Side-chain edits in a minibinder against the MTTase N-terminal domain

The target was the MTTase N-terminal domain of tRNA-2-methylthio-N(6)-dimethylallyladenosine synthase from Bartonella henselae.

Target sequence: KKVFIKTYGCQMNVYDSQRMTDSLSSKGYVATQTPNDADLILVNTCHIREKAAEKLYSDLGRLRVMRQERTPDKPLMVGVTGCVAQAEGSEILRRAPIVDLVIGPQMYHRLPDLLEQTKQ

Starting binder sequence: QEEEEEERFRRILERILRERAGAELIKLKREDGYWFVIVRNKEGRKVIMAFPEDEPILIEALAQ

Computed backbone of the complex, before any changes:
């Protein structure tokens, strides 16, 4: 399984991406730099930036198209992580119904378990 | 107590999800300083949400 993590913003988001990748390796995920190959795409961004939320929704719109193009044997899961996930909350549910996971900061060690819950 | 606080939060969260996102709260669980939330979104998809326990900030984030 492959995971693509799209990270915006500050140095802390880069460290978070590494922790997420490390956590996911326990479930057989490896990082990919090619989103089209990914089984899981995580968008990690910082809410502090003025335009970060609108960029998030623009990116999620593109991921919706990508998921629509996938065959049933190559499903795509989409998650939003980081402080933007906590800050946007229900707005993500309203504007981006393709999102499977909304994971706040400091939850990276729980990603493997949360992914299992989405499959049930 | 804690059970009463969780039930109050559940009622608030159900209202916010329905009114703002057209979503149905399926499960709410408080665990080790975190909230785990399972919702069914307006397209019928199950969404897993997890946030650090900080009730005022979480309510504001979910309301946006």
């Amino acid at each position: 399984k492959k995971v693509f993590i799209k990270t915006y913003g500050c140095q802390m988001n880069v460290y978070d991406s590494q922790r997420m990748t490390d956590s996911l390796s326990s479930k057989g995920y490896v990082a990919t730099q090619t989103p089209n190959d990914a089984d899981l795409i995580l968008v990690n961004t910082c809410h502090i930036r003025e335009k970060a939320a609108e960029k998030l929704y623009s990116d999620l719109g593109r991921l919706r198209v990508m998921r629509q193009e996938r065959t049933p044997d190559k499903p795509l899961m989409v998650g939003v992580t980081g402080c933007v996930a906590q800050a946007e909350g229900s707005e993500i549910l309203r504007r981006a119904p393709i999102v499977d996971l909304v994971i706040g900061p400091q939850m990276y060690h729980r990603l493997p378990d949360l992914l299992e819950q989405t499959k049930q | 107590q804690e059970e009463e606080e969780e039930e109050r939060f559940r009622r608030i969260l159900e209202r916010i999800l329905r009114e703002r996102a057209g979503a149905e709260l399926i499960k709410l669980k408080r665990e080790d300083g975190y909230w785990f939330v399972i919702v069914r979104n307006k397209e019928g998809r199950k969404v897993i949400m997890a946030f650090p326990e900080d009730e005022p900030i979480l309510i504001e984030a979910l309301a946006q």

All structures and binding outcomes described here were computed rather than measured.

The first variant carried A50Q, in the binder's third strand, where Ala50 formed backbone hydrogen bonds with target Val102 and Gly104 and lay against Met107 and Leu114. Set against the starting design, which served as the initial reference, it was predicted to be a weaker binder. Gln50 kept the nonpolar contacts but lost the bond to Gly104, suggesting that a long side chain disturbed the pairing of the two backbones.

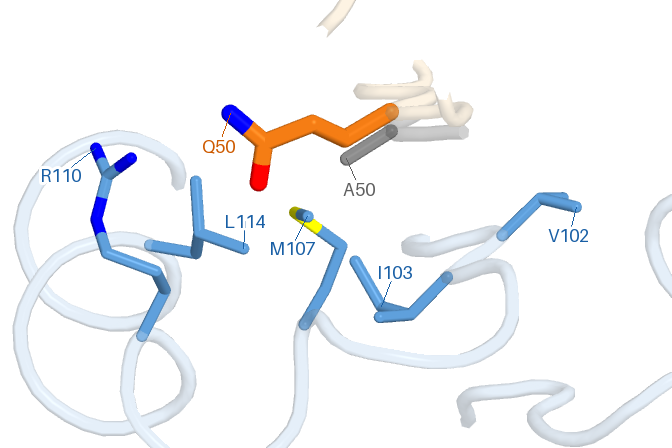
A50Q, with the old side chain in gray, the new in orange, and target Val102, Ile103, Met107, Arg110 and Leu114 in blue. In every panel, a dashed line is a polar contact in that particular model; some don't hold up in repeat predictions, and the text doesn't count them.

L62S changed a leucine in the binder's second helix that had no lasting contact with the target. The sequence containing it was predicted to bind about as tightly as the reference. Serine likewise stayed clear of the target, which probably explained the indifference, and the edit was not retained.

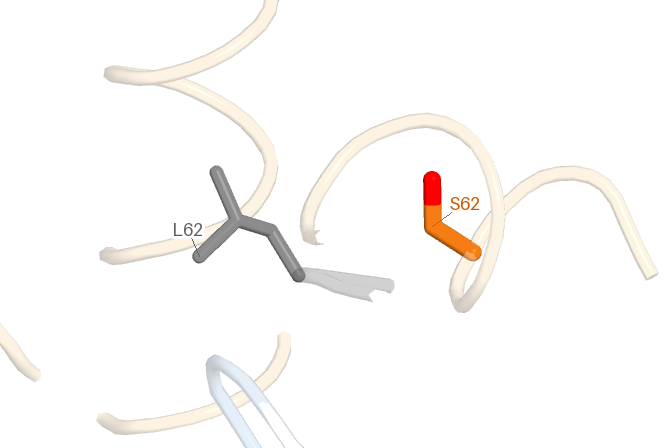
L62S, with the old binder overlaid on the new pose and no target residue near enough to draw.

K42H altered a binder loop in which Lys42 hydrogen-bonded to the backbone of target Arg94. With this edit, the target was expected to be held more tightly. His42 preserved the bond and also rested against target Arg94 and Pro97, so its compact ring may have fitted this surface more closely than flexible lysine. The variant became the reference.

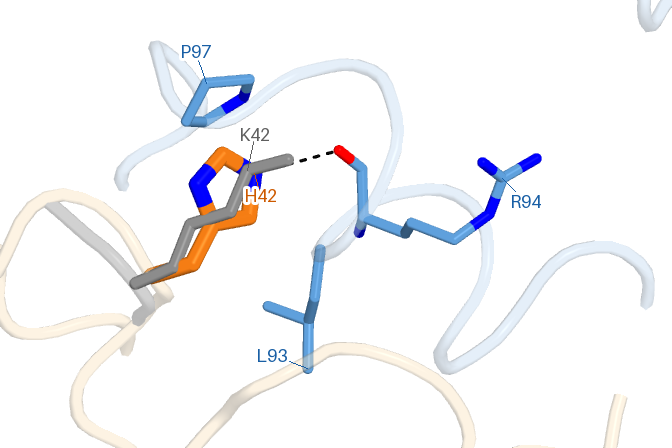
K42H beside target Leu93, Arg94 and Pro97.

A23V enlarged a binder loop alanine that only grazed target Leu93. The computed verdict was far worse binding. Val23 did pack against Leu93, but contacts shifted elsewhere: binder Ala21 left target Arg94, and binder Asp32 and Tyr34 left Arg110. The branched side chain may have displaced the binder, at a cost that new contacts, including a salt bridge from binder Glu31 to Arg110, did not repay.

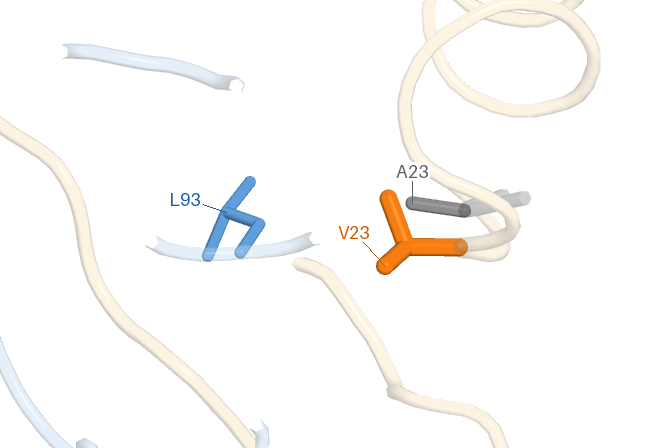
A23V beside target Leu93.

A50V returned to binder Ala50, which now paired with target Val102 and Gly104 and touched Leu114. Relative to the reference, the edit gave a poorer predicted binder. Val50 kept those interactions and reached target Met107, while binder Asp32 lost its backbone hydrogen bond to target Arg110. The added bulk possibly shifted the neighbouring loop.

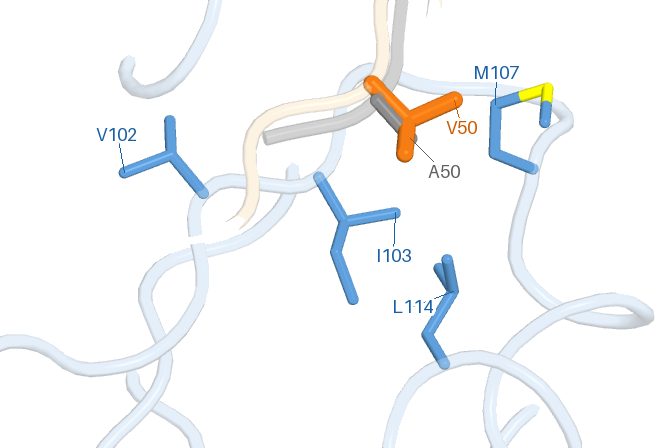
A50V among target Val102, Ile103, Met107 and Leu114.

F36L replaced a phenylalanine in the binder's second strand that lay against target Leu114 and Gln117. Under this edit, the modelled interface became stronger. Leu36 touched only Gln117, but binder Tyr34 now reached Leu114, and binder Lys46 gained a hydrogen bond to the Gln117 backbone. The smaller side chain probably let its neighbours settle onto the target helix. This variant, K42H+F36L, became the reference.

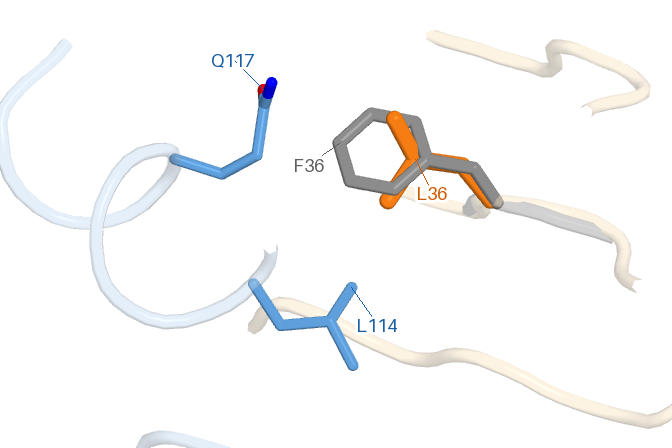
F36L beside target Leu114 and Gln117.

A50V was then tested in the new background, where binder Ala50 still paired with target Val102 and Gly104 and touched Leu114. Compared with the reference, the variant was again a weaker binder in the prediction. Valine added contacts with target Ile103 and Met107, but binder Asp32, Tyr34 and Ile48 lost theirs with Arg110, Leu114 and Leu101, respectively. Together with A50Q, this suggested little room for more than a methyl group.

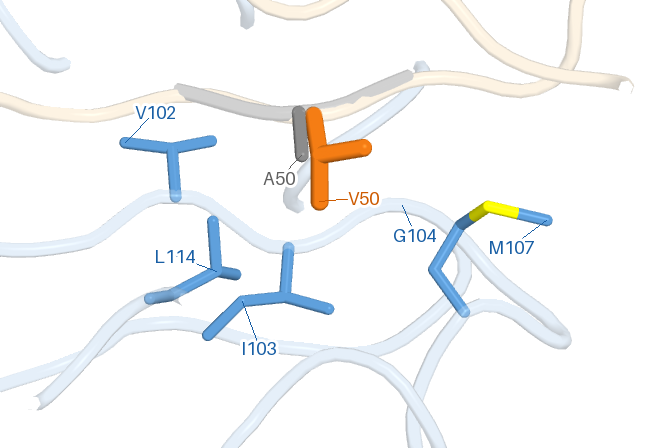
A50V among target Val102, Ile103, Gly104, Met107 and Leu114.

I38R put a charge in the binder's second strand, where Ile38 had only brushed target Gln117. The resulting sequence was computed to bind more loosely. Arg38 hydrogen-bonded to the Gln117 backbone, while binder Lys46 lost its own bond there and binder Val39 left target Leu93. Arginine thus appeared to take over an existing interaction at the expense of packing.

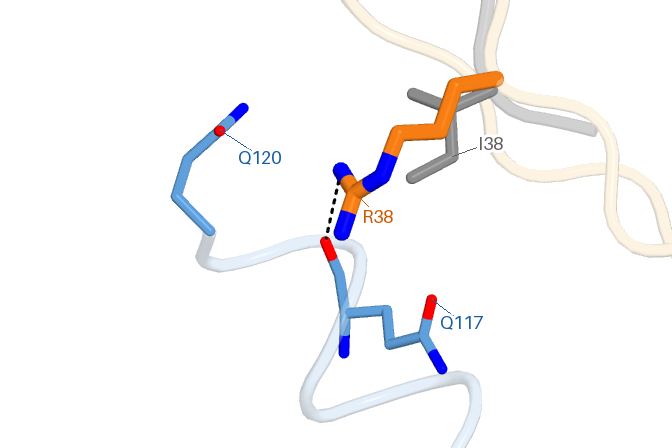
I38R beside target Gln117 and Gln120.

F51S removed a ring from the binder's third strand that had rested on target Gln86, Val102 and Gly104. With the edit in place, the target was predicted to be held more weakly. Ser51 made no persistent contact, and the binder adopted a different pose. The large hydrophobic ring probably anchored this end of the strand.

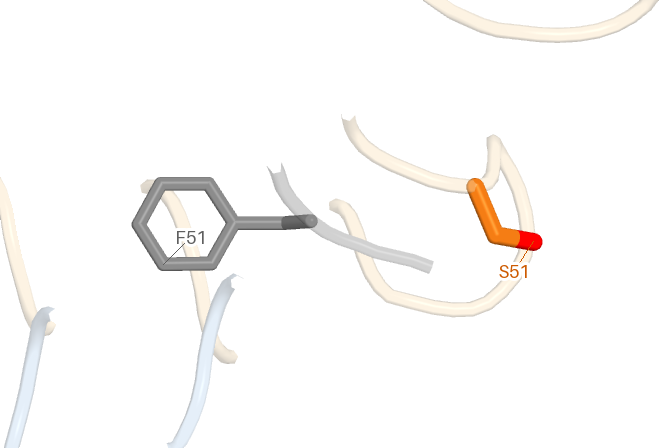
F51S, with the old binder overlaid on the new pose and no target residue near enough to draw.

N41D changed an asparagine in the binder's second strand that packed against target Pro97 and hydrogen-bonded to its backbone. The prediction was worse binding. Asp41 lost the bond and scarcely reached Pro97. A likely reason was that the asparagine amide can donate a hydrogen bond to a backbone carbonyl, whereas a carboxylate cannot.

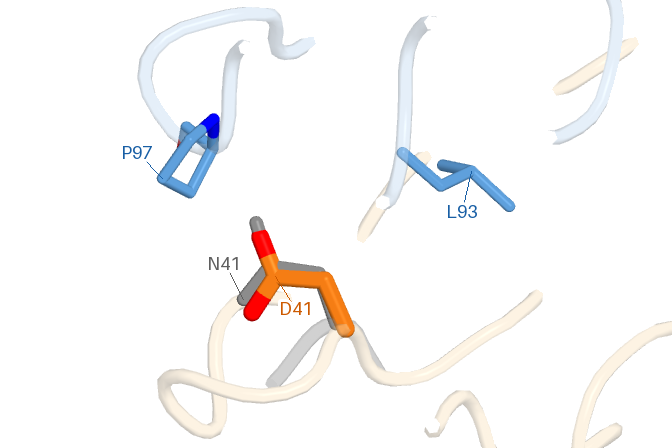
N41D near target Leu93 and Pro97.

K46S shortened a lysine in the binder's third strand that hydrogen-bonded to the backbone of target Gln117 and Gln120. Relative to the reference, it made the design a poorer binder in the model. Ser46 lost these bonds and only skimmed target Asp100, presumably because it was too short to reach the end of the target helix.

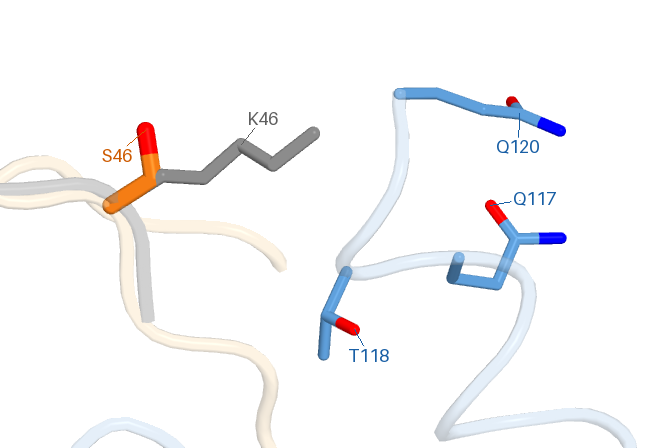
K46S near target Gln117, Thr118 and Gln120.

D32M replaced a binder loop aspartate whose backbone hydrogen-bonded to target Arg110. The predicted interface became neither appreciably stronger nor weaker. Met32 made the same bond, as might be expected of an interaction that did not use the side chain. The reference was kept.

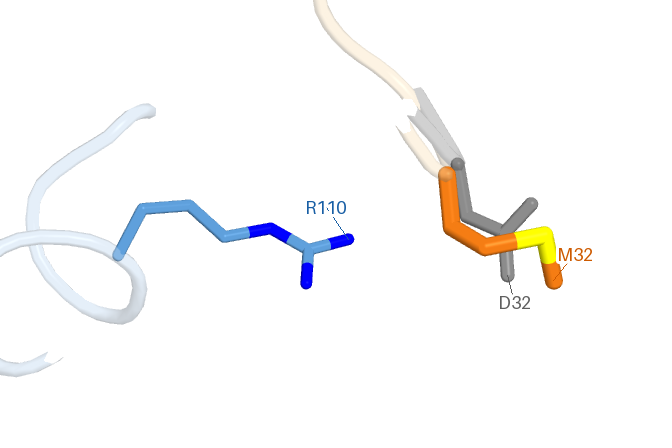
D32M beside target Arg110.

G33R added a side chain at the adjacent binder loop position, where glycine made only glancing contact with target Arg110. Against the reference, this variant was a weaker predicted binder. Arg33 also hardly engaged Arg110, and binder Tyr34 left target Leu114. Repulsion between the arginines may have contributed, although the contacts did not establish a cause.

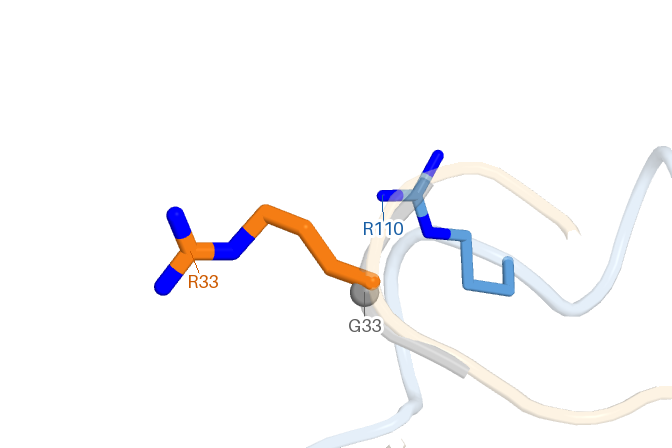
G33R near target Arg110.

L36I exchanged binder Leu36, which lay against target Gln117, for its isomer. The sequence containing it bound more loosely in the calculation. Ile36 touched target Leu114 instead, while binder Tyr34 lost that contact and binder Asp32 lost its bond to target Arg110. Like phenylalanine, isoleucine may have occupied space that leucine left free for Tyr34.

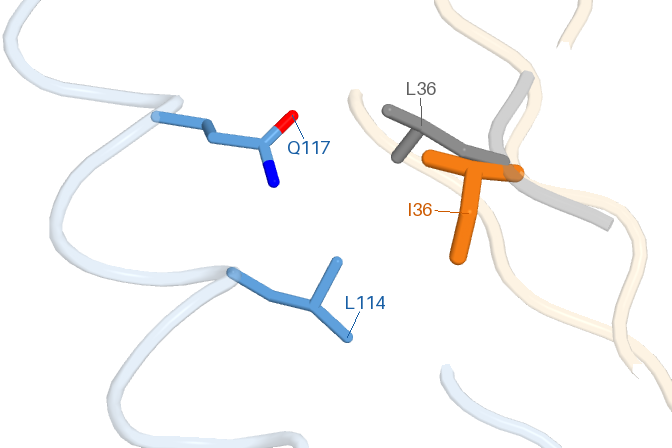
L36I beside target Leu114 and Gln117.

K46Y substituted an aromatic ring for binder Lys46, the hydrogen-bond donor to the backbone of target Gln117 and Gln120. With this edit, a weaker hold on the target was expected. Tyr46 made neither bond and only grazed target Asp100. Since serine had behaved similarly, the site seemed to need the reach and charged amine of lysine, which bulk did not replace.

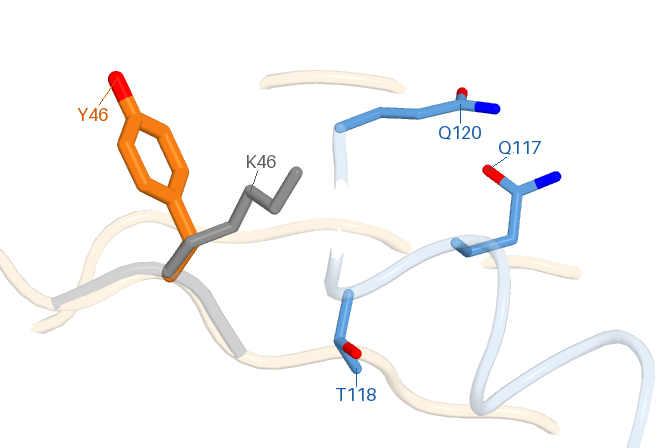
K46Y near target Gln117, Thr118 and Gln120.

I57R altered the binder's second helix, where Ile57 leaned on target Gln86. The computed verdict was essentially no difference. Arg57 found no stable partner, and binder Ala61 lost its backbone bond to target Ser90, so these helix contacts apparently contributed little. The edit was not carried forward.

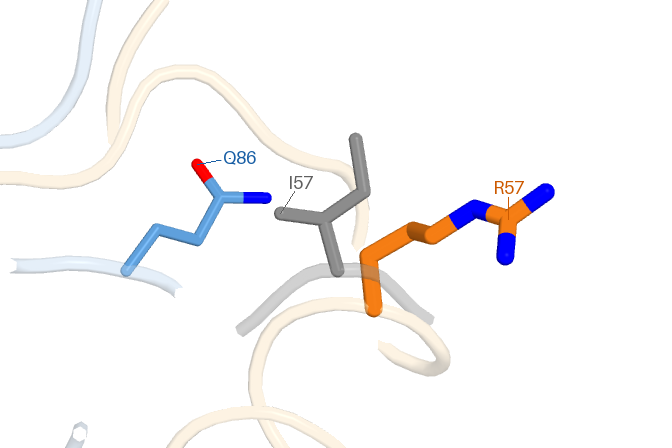
I57R near target Gln86.

G33D placed an acid at binder Gly33, the loop residue on the fringe of target Arg110. Relative to the reference, it gave a roughly equivalent predicted binder. Asp33 formed a salt bridge with Arg110 and a hydrogen bond with target His109, but binder Asp32 lost its backbone bond to Arg110. The gains and the loss may have cancelled, and the reference stood.

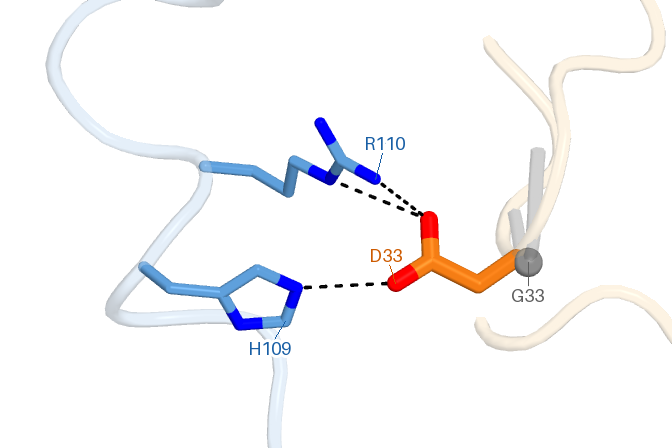
G33D beside target His109 and Arg110.

N41M introduced a nonpolar side chain where binder Asn41 touched target Pro97 and bonded to its backbone. Under this edit, the modelled interface became much weaker. Met41 only brushed target Leu93 and Pro97, and binder His42 lost its bond to Arg94, although binder Arg45 gained bonds to the backbone of Pro97 and Val99. As with N41D, loss of the amide donor was the likely cause, here perhaps compounded by rearrangement of the loop.

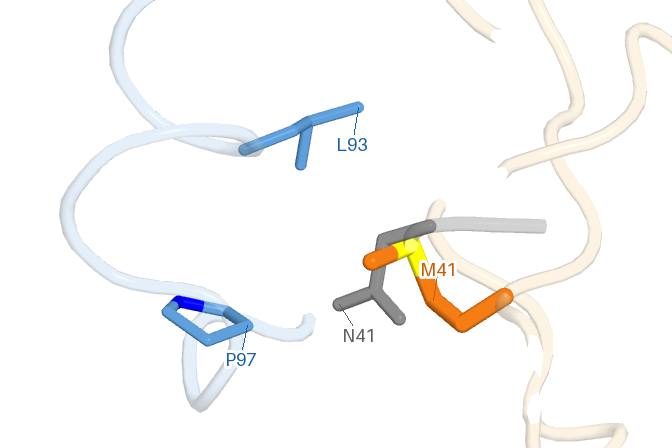
N41M near target Leu93 and Pro97.

The best design overall was K42H+F36L, which was predicted to bind far better than the starting design, with a confidently modelled interface.

Final binder sequence: QEEEEEERFRRILERILRERAGAELIKLKREDGYWLVIVRNHEGRKVIMAFPEDEPILIEALAQ

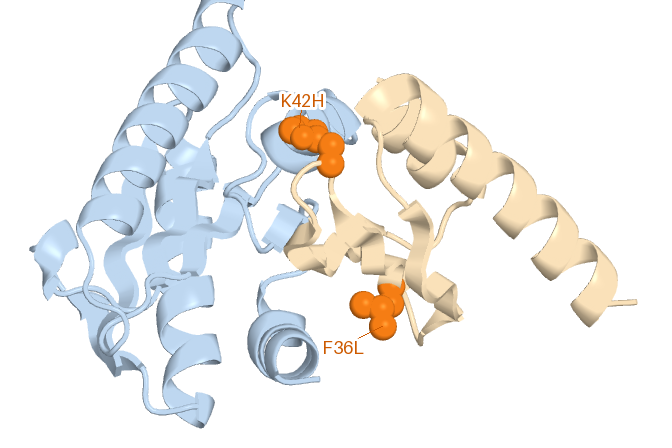
The final complex, with the target in pale blue, the binder in pale orange, and the side chains changed by K42H+F36L as orange spheres.

The predictions favored a binder whose third strand paired, through the backbone of Ile48 and Ala50, with target Asp100, Val102 and Gly104, while binder Ala21, Val39, Val47 and Met49 covered target Leu93. Along that strand, they favored a small alanine at position 50, a large hydrophobic ring at 51 and a lysine at 46 able to reach the backbone of target Gln117 and Gln120. Near target Arg94 and Pro97, the preferred binder residues were an amide donor at 41 and histidine at 42. Leucine at binder position 36 was preferred to phenylalanine or isoleucine, apparently because it left room for Tyr34.

The predictions disfavored added bulk at binder positions 23 and 50, arginine at 33 or 38, and removal of the hydrogen bonds made by Asn41 and Lys46. The edits tried at 32, 57 and 62, and aspartate at 33, made little difference. A new contact at the edited residue often brought no predicted benefit when established contacts were lost elsewhere.